Substitutions in a minibinder modelled against an enamine/imine deaminase

The starting design was a 70-residue, three-helix minibinder that lay with its second helix against an enamine/imine deaminase from Planctomycetota. All structures and binding effects described here were computed, not measured.

Target sequence: MRQSVHVSVSTHGPRRLASTGSPWEPKAGYSRAVRIGGTIAVTGTIGLEPDGSLAPTAGGQARRALAIVVASIEALGGQASDVIRTRIYVTDIGRFEEVAAEHAEVFAAIRPALTMVEVSRLILPGALVEVEADAVVLEG

Starting binder sequence: MPSKEELIRMYNELMEAVKEAREKGEFPIVYYDRLVFLFISIYQYLEDNGVELPPNISLKELHEKLAELQ

Structure prediction before any mutation:
Amino acid sequence: MRQSVHVSVSTHGPRRLASTGSPWEPKAGYSRAVRIGGTIAVTGTIGLEPDGSLAPTAGGQARRALAIVVASIEALGGQASDVIRTRIYVTDIGRFEEVAAEHAEVFAAIRPALTMVEVSRLILPGALVEVEADAVVLEG
Amino acid sequence: MPSKEELIRMYNELMEAVKEAREKGEFPIVYYDRLVFLFISIYQYLEDNGVELPPNISLKELHEKLAELQ
Repeated sequence: MRQSVHVSVSTHGPRRLASTGSPWEPKAGYSRAVRIGGTIAVTGTIGLEPDGSLAPTAGGQARRALAIVVASIEALGGQASDVIRTRIYVTDIGRFEEVAAEHAEVFAAIRPALTMVEVSRLILPGALVEVEADAVVLEG
Repeated sequence: MPSKEELIRMYNELMEAVKEAREKGEFPIVYYDRLVFLFISIYQYLEDNGVELPPNISLKELHEKLAELQ
């Protein structure tokens, strides 16, 4: 299922910036995703649901975070098959199998370079997983 | 830091927008970073005012505690 993405895209020289209008974007100096040429980088993403809740499991949060990551890439003209690198930050590395299973649901045929590491805390209380990704779109 | 009143107003406006998007069959990914901003901002406001917050509190619960604050 493809998620609907209504982001603004602006251009700053060679950079295309995807924005969802968060007040943090100007405050912290970041974008949802950035594209230069064929390269797309997606900001670290937690699995917050539309109602402001978090799934009770690391796997459920990973599924949501990965969906947002893919949608962010699509906002800049890429697709999941363009992903070459994923990094996953977890609060409990013991949950790696359920997180990896969700990663595989998206990327089994694509097989990007993957890093998964444990961190002591993520920015949103109750967050168990954060995902970032890099993609390269081959231009025709 | 936004005031208590501003945070309540932002919550109400954002949740209305999310509700409308969901009724159209849309996932509110367009509002994702705003949801994160609001969550963290209300959380910090409540902590700064001495409110004890459970580990897996939802945005709805944060809003309810904010509305109860003196």

Binder Tyr32, Asp33 and Arg34 made polar contacts near the start of helix 2, while Val36, Phe37, Phe39, Ile40 and Tyr43 met a largely nonpolar target surface. Helix 1 and the start of helix 3 flanked the target loop running from Pro50 to Gly52. Each step modified the current lead, initially this design, and was compared with it.

Step 1 made p.Pro28Ser + p.Arg34Phe + p.Phe37Val + p.Phe39Tyr. Binder Pro28 had no steady contact, Arg34 hydrogen-bonded to the backbone of target Thr20, Phe37 lay on target Pro23 and Trp24, and Phe39 on target Leu124 and Pro125. What the set did was reduce predicted binding. No reliable pose emerged. Losing the arginine's hydrogen bond and an aromatic ring may both have contributed.

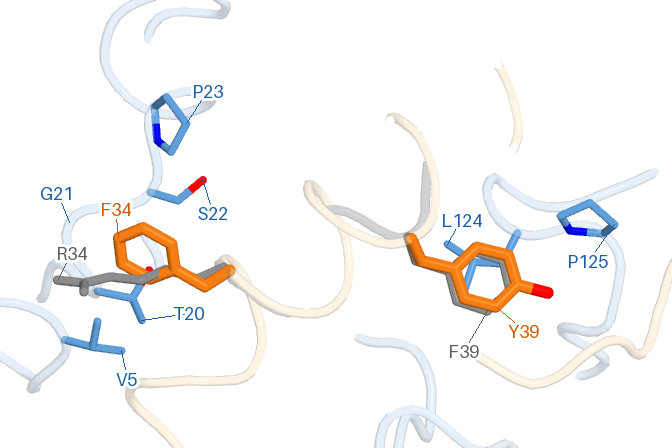
p.Arg34Phe and p.Phe39Tyr near target Thr20, Gly21, Leu124 and Pro125, with old side chains gray, new ones orange and target residues blue. Throughout, dashed lines are the polar contacts of just the one model drawn; the text follows the consensus of the predictions, so the two can differ.

Step 2 made p.Tyr32His. The tyrosine touched target Arg32, Thr45, Ile46, Leu48 and Ile68 and hydrogen-bonded to the Ile46 backbone. Edited this way, the binder was predicted to bind far more strongly, and it became the current lead. The histidine still touched target Leu48 and Ile68 and hydrogen-bonded to the backbones of both Ile46 and Leu48, while binder Val36 and Ile40 gained contact with target Leu124. A compact ring with two polar nitrogens probably matched this stretch of backbone better than a single hydroxyl.

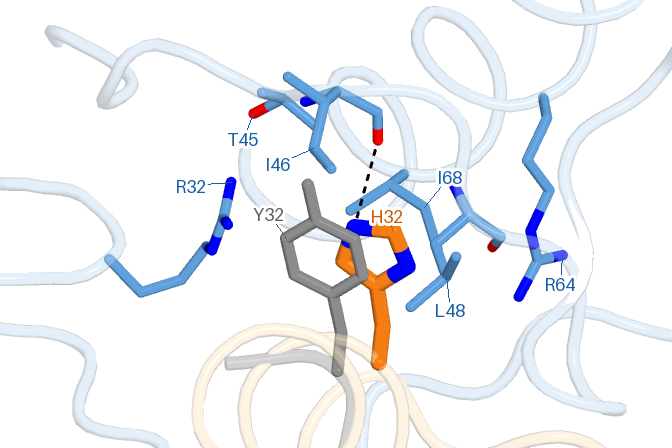
p.Tyr32His among target Ile46, Leu48 and Ile68.

Step 3 made p.Val18Ser + p.Pro28Asp + p.Phe39His + p.Ile40Val. Binder Val18 touched target Pro50 and Pro28 touched target His6. Phe39 lay on target Leu48, Leu124 and Pro125, and Ile40 on target Trp24, Ile123 and Leu124. Following these substitutions, the binder was expected to bind more tightly, and all four were carried forward. Ser18 and Asp28 had no steady partners, His39 lost target Pro125, and Val40 kept the isoleucine's contacts. Binder Val36 traded target Leu124 for Trp24. Smaller side chains may have let helix 2 settle better, although no single substitution could be credited.

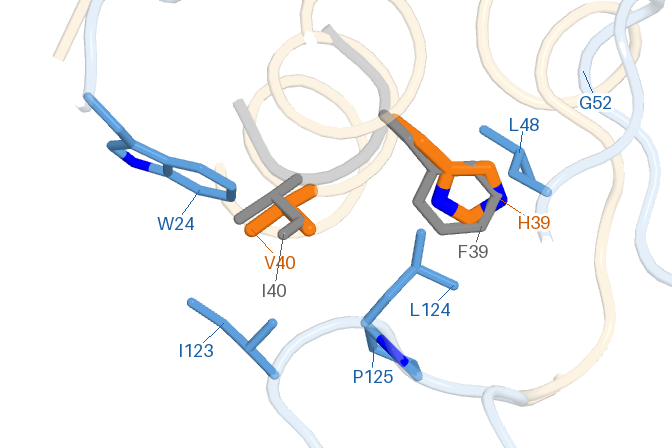
p.Phe39His and p.Ile40Val beside target Trp24, Leu48, Ile123 and Leu124.

Step 4 made p.Arg22Leu + p.Glu26Pro + p.His32Leu + p.Asn56Phe. Binder Arg22 rested on target Pro50, Glu26 grazed target Val5, His32 held its two backbone hydrogen bonds, and Asn56 touched target Leu54. Introducing the set greatly decreased predicted affinity. The complex could not be modelled with confidence. Leucine's inability to form the histidine's hydrogen bonds was a plausible cause, but was not tested separately.

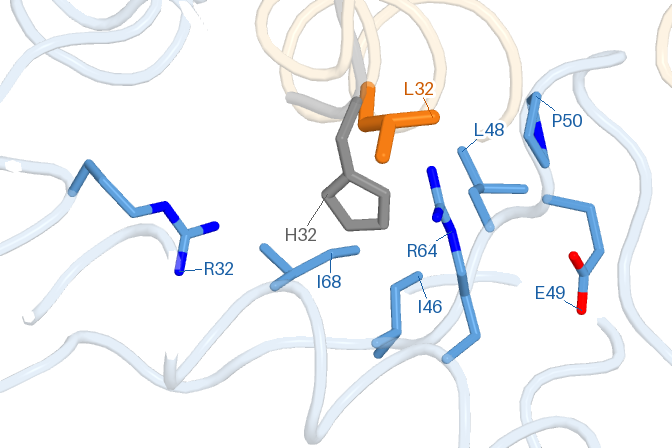
p.His32Leu near target Ile46, Leu48 and Ile68.

Step 5 made p.Arg34Glu, replacing the binder's hydrogen-bond donor to the target Thr20 backbone. As a result, computed affinity fell sharply. The glutamate formed a salt bridge with target Arg2 but lost the backbone bond, and binder Ile29 lost contact with target Arg32 and Ser72. A carboxylate cannot donate to a backbone carbonyl, and the new charge pair apparently did not compensate.

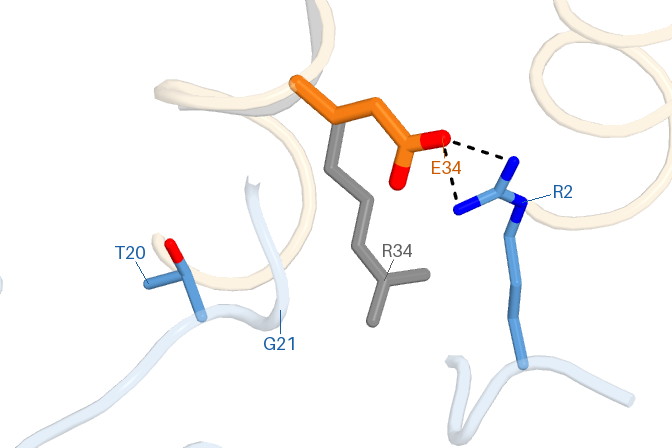
p.Arg34Glu with target Arg2, Thr20 and Gly21.

Step 6 made p.Lys19Leu + p.Val36Leu + p.Ala67Glu. Binder Lys19 and Ala67 had no steady target contacts, whereas Val36 sat among target Trp24, Ile46 and Leu48. The direction of predicted binding was steeply downward. Leu19 reached target Asp51 and Glu67 remained free, but Leu36 lost target Ile46. Binder His39, Asn56 and Ser58 also lost contacts, suggesting that the binder had shifted.

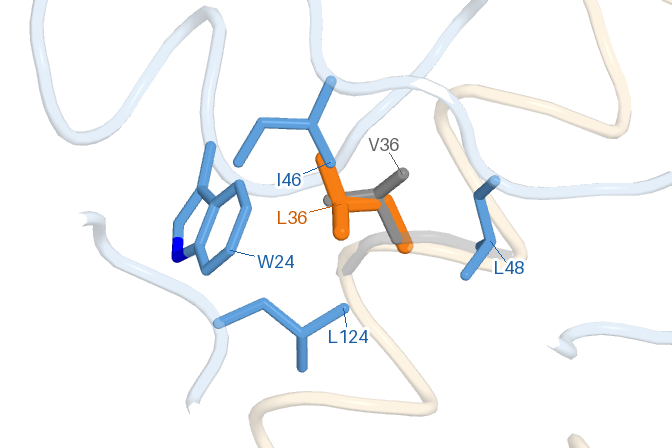
p.Val36Leu among target Trp24, Ile46, Leu48 and Leu124.

Step 7 made p.Val36Leu alone, at the same site between target Trp24, Ile46 and Leu48. Its effect was a large reduction in modelled binding. The leucine reached target Leu124 but again lost Ile46, and the same three binder residues lost contacts, despite a new hydrogen bond from His39 to the target Gly52 backbone. This substitution was thus sufficient for a loss like that of step 6, probably because the site had little room for a longer side chain.

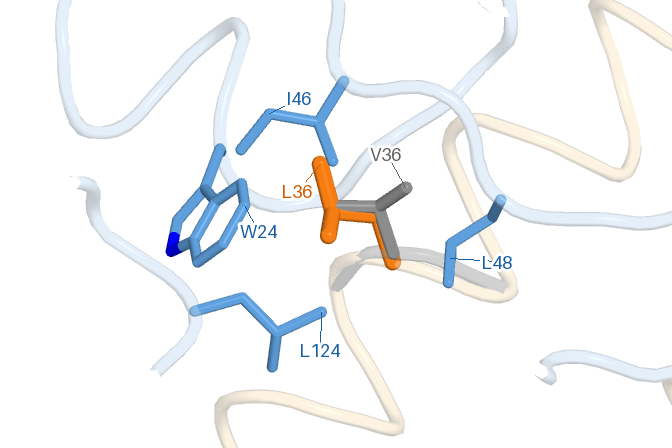
p.Val36Leu with target Trp24, Ile46, Leu48 and Leu124.

Step 8 made p.Glu20Asp + p.Asp33Arg + p.Pro55Asn. Binder Glu20 paired with target Arg2, and Pro55 shared a backbone hydrogen bond with target Gly126. Asp33, although close to the like-charged target Glu25, hydrogen-bonded to target Thr20 and formed a salt bridge with target Arg32. So edited, the binder was predicted to bind far less strongly. Its placement became uncertain. Putting a bulky positive residue against the target's arginine was a likely contributor.

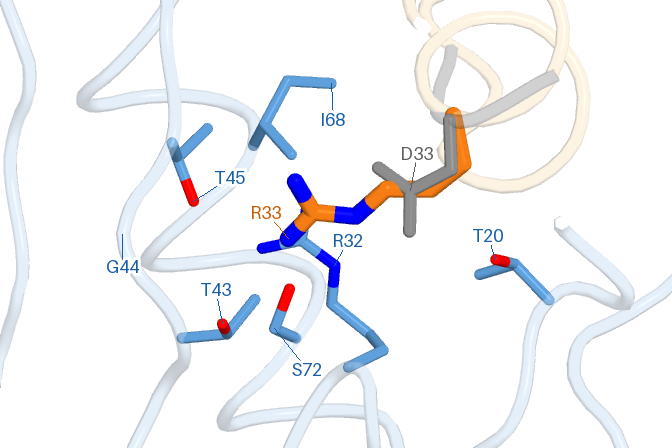
p.Asp33Arg laid onto the current lead's pose, near target Thr20 and Arg32.

Step 9 made p.Arg22Tyr, where the binder's arginine rested on target Pro50. Following the substitution, the binder was expected to bind about as tightly as the current lead, which was retained. The tyrosine also lay on the proline, and binder His32 lost its hydrogen bond to target Leu48. Either side chain seemed able to cover the proline ring.

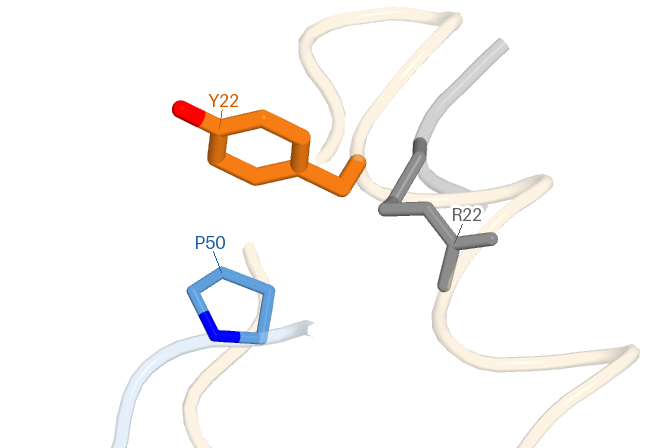
p.Arg22Tyr beside target Pro50.

Step 10 made p.Val30Glu + p.Leu35Ile + p.Val36Leu. Binder Val30 touched target His6 and Val7, Leu35 touched target Pro50, and Val36 filled its site at target Trp24, Ile46 and Leu48. Introducing the three markedly lowered predicted affinity. Glu30 kept only target His6, Ile35 moved to target Leu48, and Leu36 again lost target Ile46. The backbone bond between binder Leu59 and target Gly52 also disappeared. Leu36 could have accounted for the loss, leaving the other two unresolved.

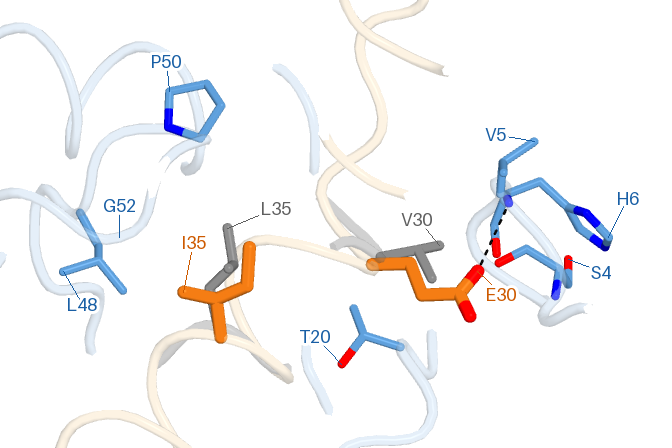
p.Val30Glu and p.Leu35Ile near target His6, Leu48 and Pro50.

Step 11 made p.Tyr43Gln + p.Pro55Tyr + p.Asn56Phe. Binder Tyr43 lay on target Pro125, Pro55 was backbone-bonded to target Gly126, and Asn56 touched target Leu54. As a result of the set, computed affinity dropped greatly. No dependable binding arrangement was found. Removing the ring over the target proline, or reshaping the binder loop with two aromatics, may have disrupted this edge of the interface.

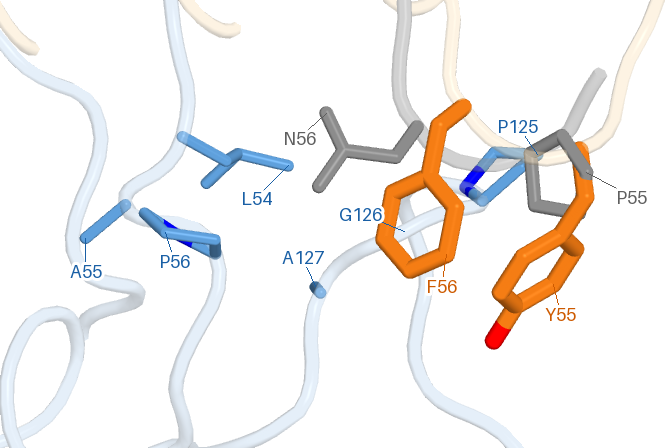
p.Pro55Tyr and p.Asn56Phe near target Leu54, Pro125 and Gly126.

Step 12 made p.Arg34Ser at the binder residue bonded to the target Thr20 backbone. Predicted binding moved strongly downward. The serine made no steady contact, and binder Val30 lost target Val7. Together with step 5, this suggested that the position needed both reach and a hydrogen-bond donor.

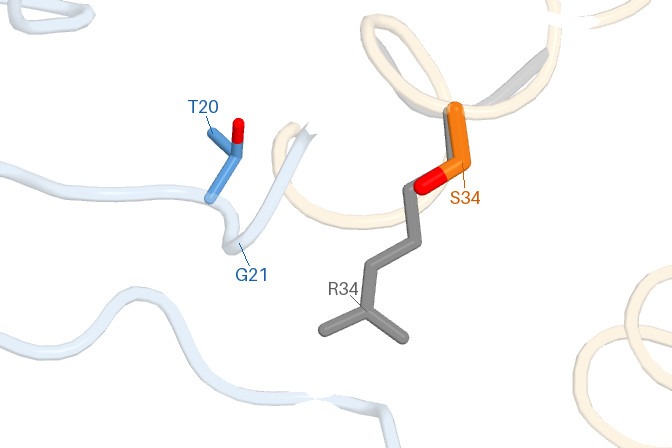
p.Arg34Ser beside target Thr20 and Gly21.

Step 13 made p.Phe27Asp + p.Asp28Glu + p.Val36Ile + p.Phe37Leu. Binder Phe27 touched target Ala71, Asp28 had no steady partner, Val36 met target Trp24, Ile46 and Leu48, and Phe37 covered target Pro23 and Trp24. What these substitutions did was greatly weaken modelled binding. Asp27 only brushed target Val5, Glu28 gained target Pro50 and a salt bridge with Arg64, and Leu37 kept both partners. Ile36 and Val40, however, lost target Trp24. Extra bulk at binder position 36 may again have displaced the helix.

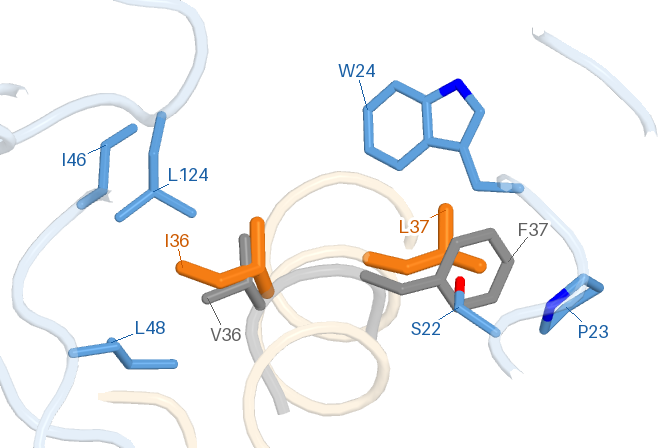
p.Val36Ile and p.Phe37Leu among target Pro23, Trp24, Ile46 and Leu48.

Step 14 made p.Met15Ile + p.Arg22Tyr + p.Phe27Ser. Binder Met15 by then had no steady contact, Arg22 rested on target Pro50, and Phe27 touched target Ala71. With these substitutions, the binder was predicted to bind more strongly, and it became the current lead. Ile15 and the unchanged Lys19 reached target Asp51, Tyr22 stayed on target Pro50, and Ser27 had no steady partner. Binder Ile29, Leu35 and His39 each lost a contact. Because p.Arg22Tyr alone had been about neutral, the gain probably involved the other two, perhaps through a better fit of helix 1 against the target loop.

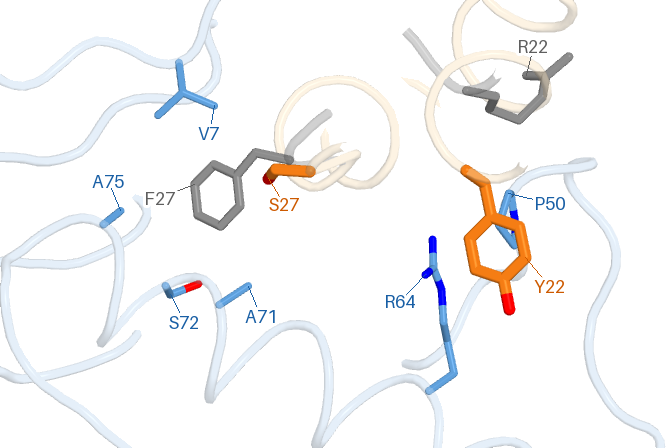
p.Phe27Ser and p.Arg22Tyr near target Pro50 and Ala71.

Step 15 made p.Glu13Phe + p.Ile15Phe + p.Lys19Arg + p.Phe37Gln. Binder Glu13 grazed target Arg2, Ile15 and Lys19 touched target Asp51, and Phe37 covered target Pro23 and Trp24. Following the changes, the binder was expected to bind much less tightly. Phe13 had no steady contact, Phe15 kept target Asp51, Arg19 only skimmed target Pro50, and Gln37 kept both partners. The salt bridge from binder Glu20 to target Arg2 was lost. A polar amide may have suited the two target rings poorly, but the contacts did not single out a cause.

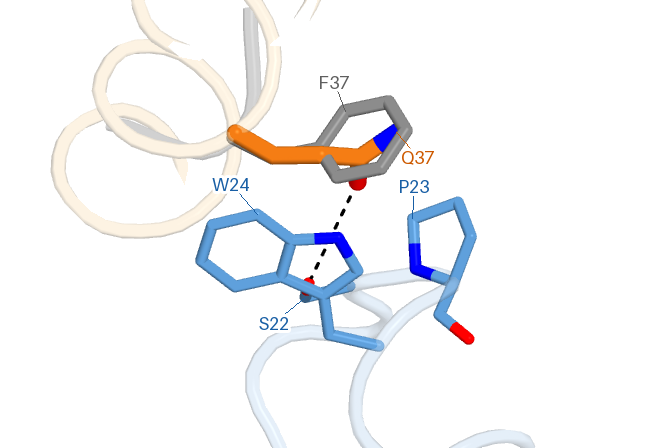
p.Phe37Gln beside target Pro23 and Trp24.

Step 16 made p.Ser18Trp + p.Ile29Trp + p.His32Trp + p.Phe37Gln. Binder Ser18 now hydrogen-bonded to the target Pro50 backbone, Ile29 touched target Val7, Ile68 and Ala71, His32 bonded to target Ile46 and Leu48, and Phe37 covered target Pro23 and Trp24. Introducing the set severely decreased predicted affinity. The variant had no credible docked position. Three tryptophans probably crowded sites occupied by smaller residues.

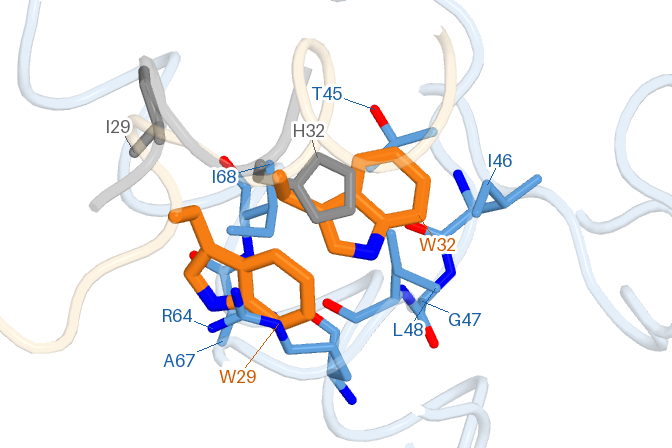
p.Ile29Trp and p.His32Trp laid onto the current lead's pose, near target Ile46, Leu48 and Ile68.

The best design overall came from step 14 and carried p.Met15Ile + p.Val18Ser + p.Arg22Tyr + p.Phe27Ser + p.Pro28Asp + p.Tyr32His + p.Phe39His + p.Ile40Val. It was predicted to bind far better than the starting design, with a confidently modelled interface.

Final binder sequence: MPSKEELIRMYNELIEASKEAYEKGESDIVYHDRLVFLHVSIYQYLEDNGVELPPNISLKELHEKLAELQ

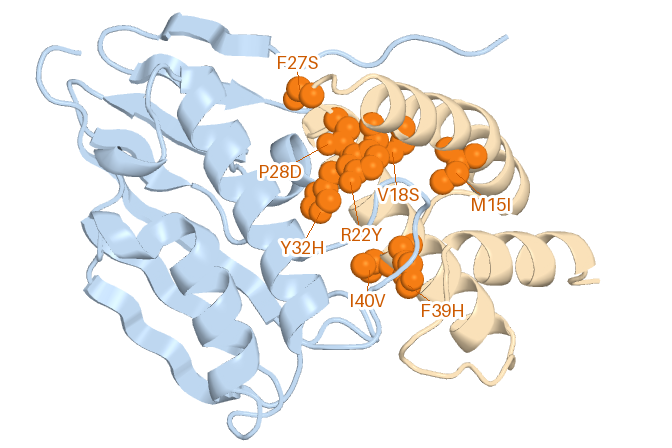
The final complex, with the target pale blue, the binder pale orange and side chains that differ from the start as orange spheres.

The predictions favored a binder anchored by helix 2. Single substitutions gave the clearest support for a compact hydrogen-bonding histidine at binder position 32, facing the target Ile46 and Leu48 backbones; a long donor, arginine, at 34, reaching target Thr20; and a small nonpolar valine at 36, among target Trp24, Ile46 and Leu48. Combined substitutions pointed less firmly to an acid at binder position 33 opposite target Arg32, aromatic rings at 37 and 43 over target Pro23, Trp24 and Pro125, and modest aliphatic residues at 29 and 40. Binder position 22 accepted arginine or tyrosine. The predictions argued against enlarging binder Val36, shortening Arg34 or reversing its charge, and, more tentatively, adding bulky aromatics at positions 29 and 32 or in the loop at 55 and 56.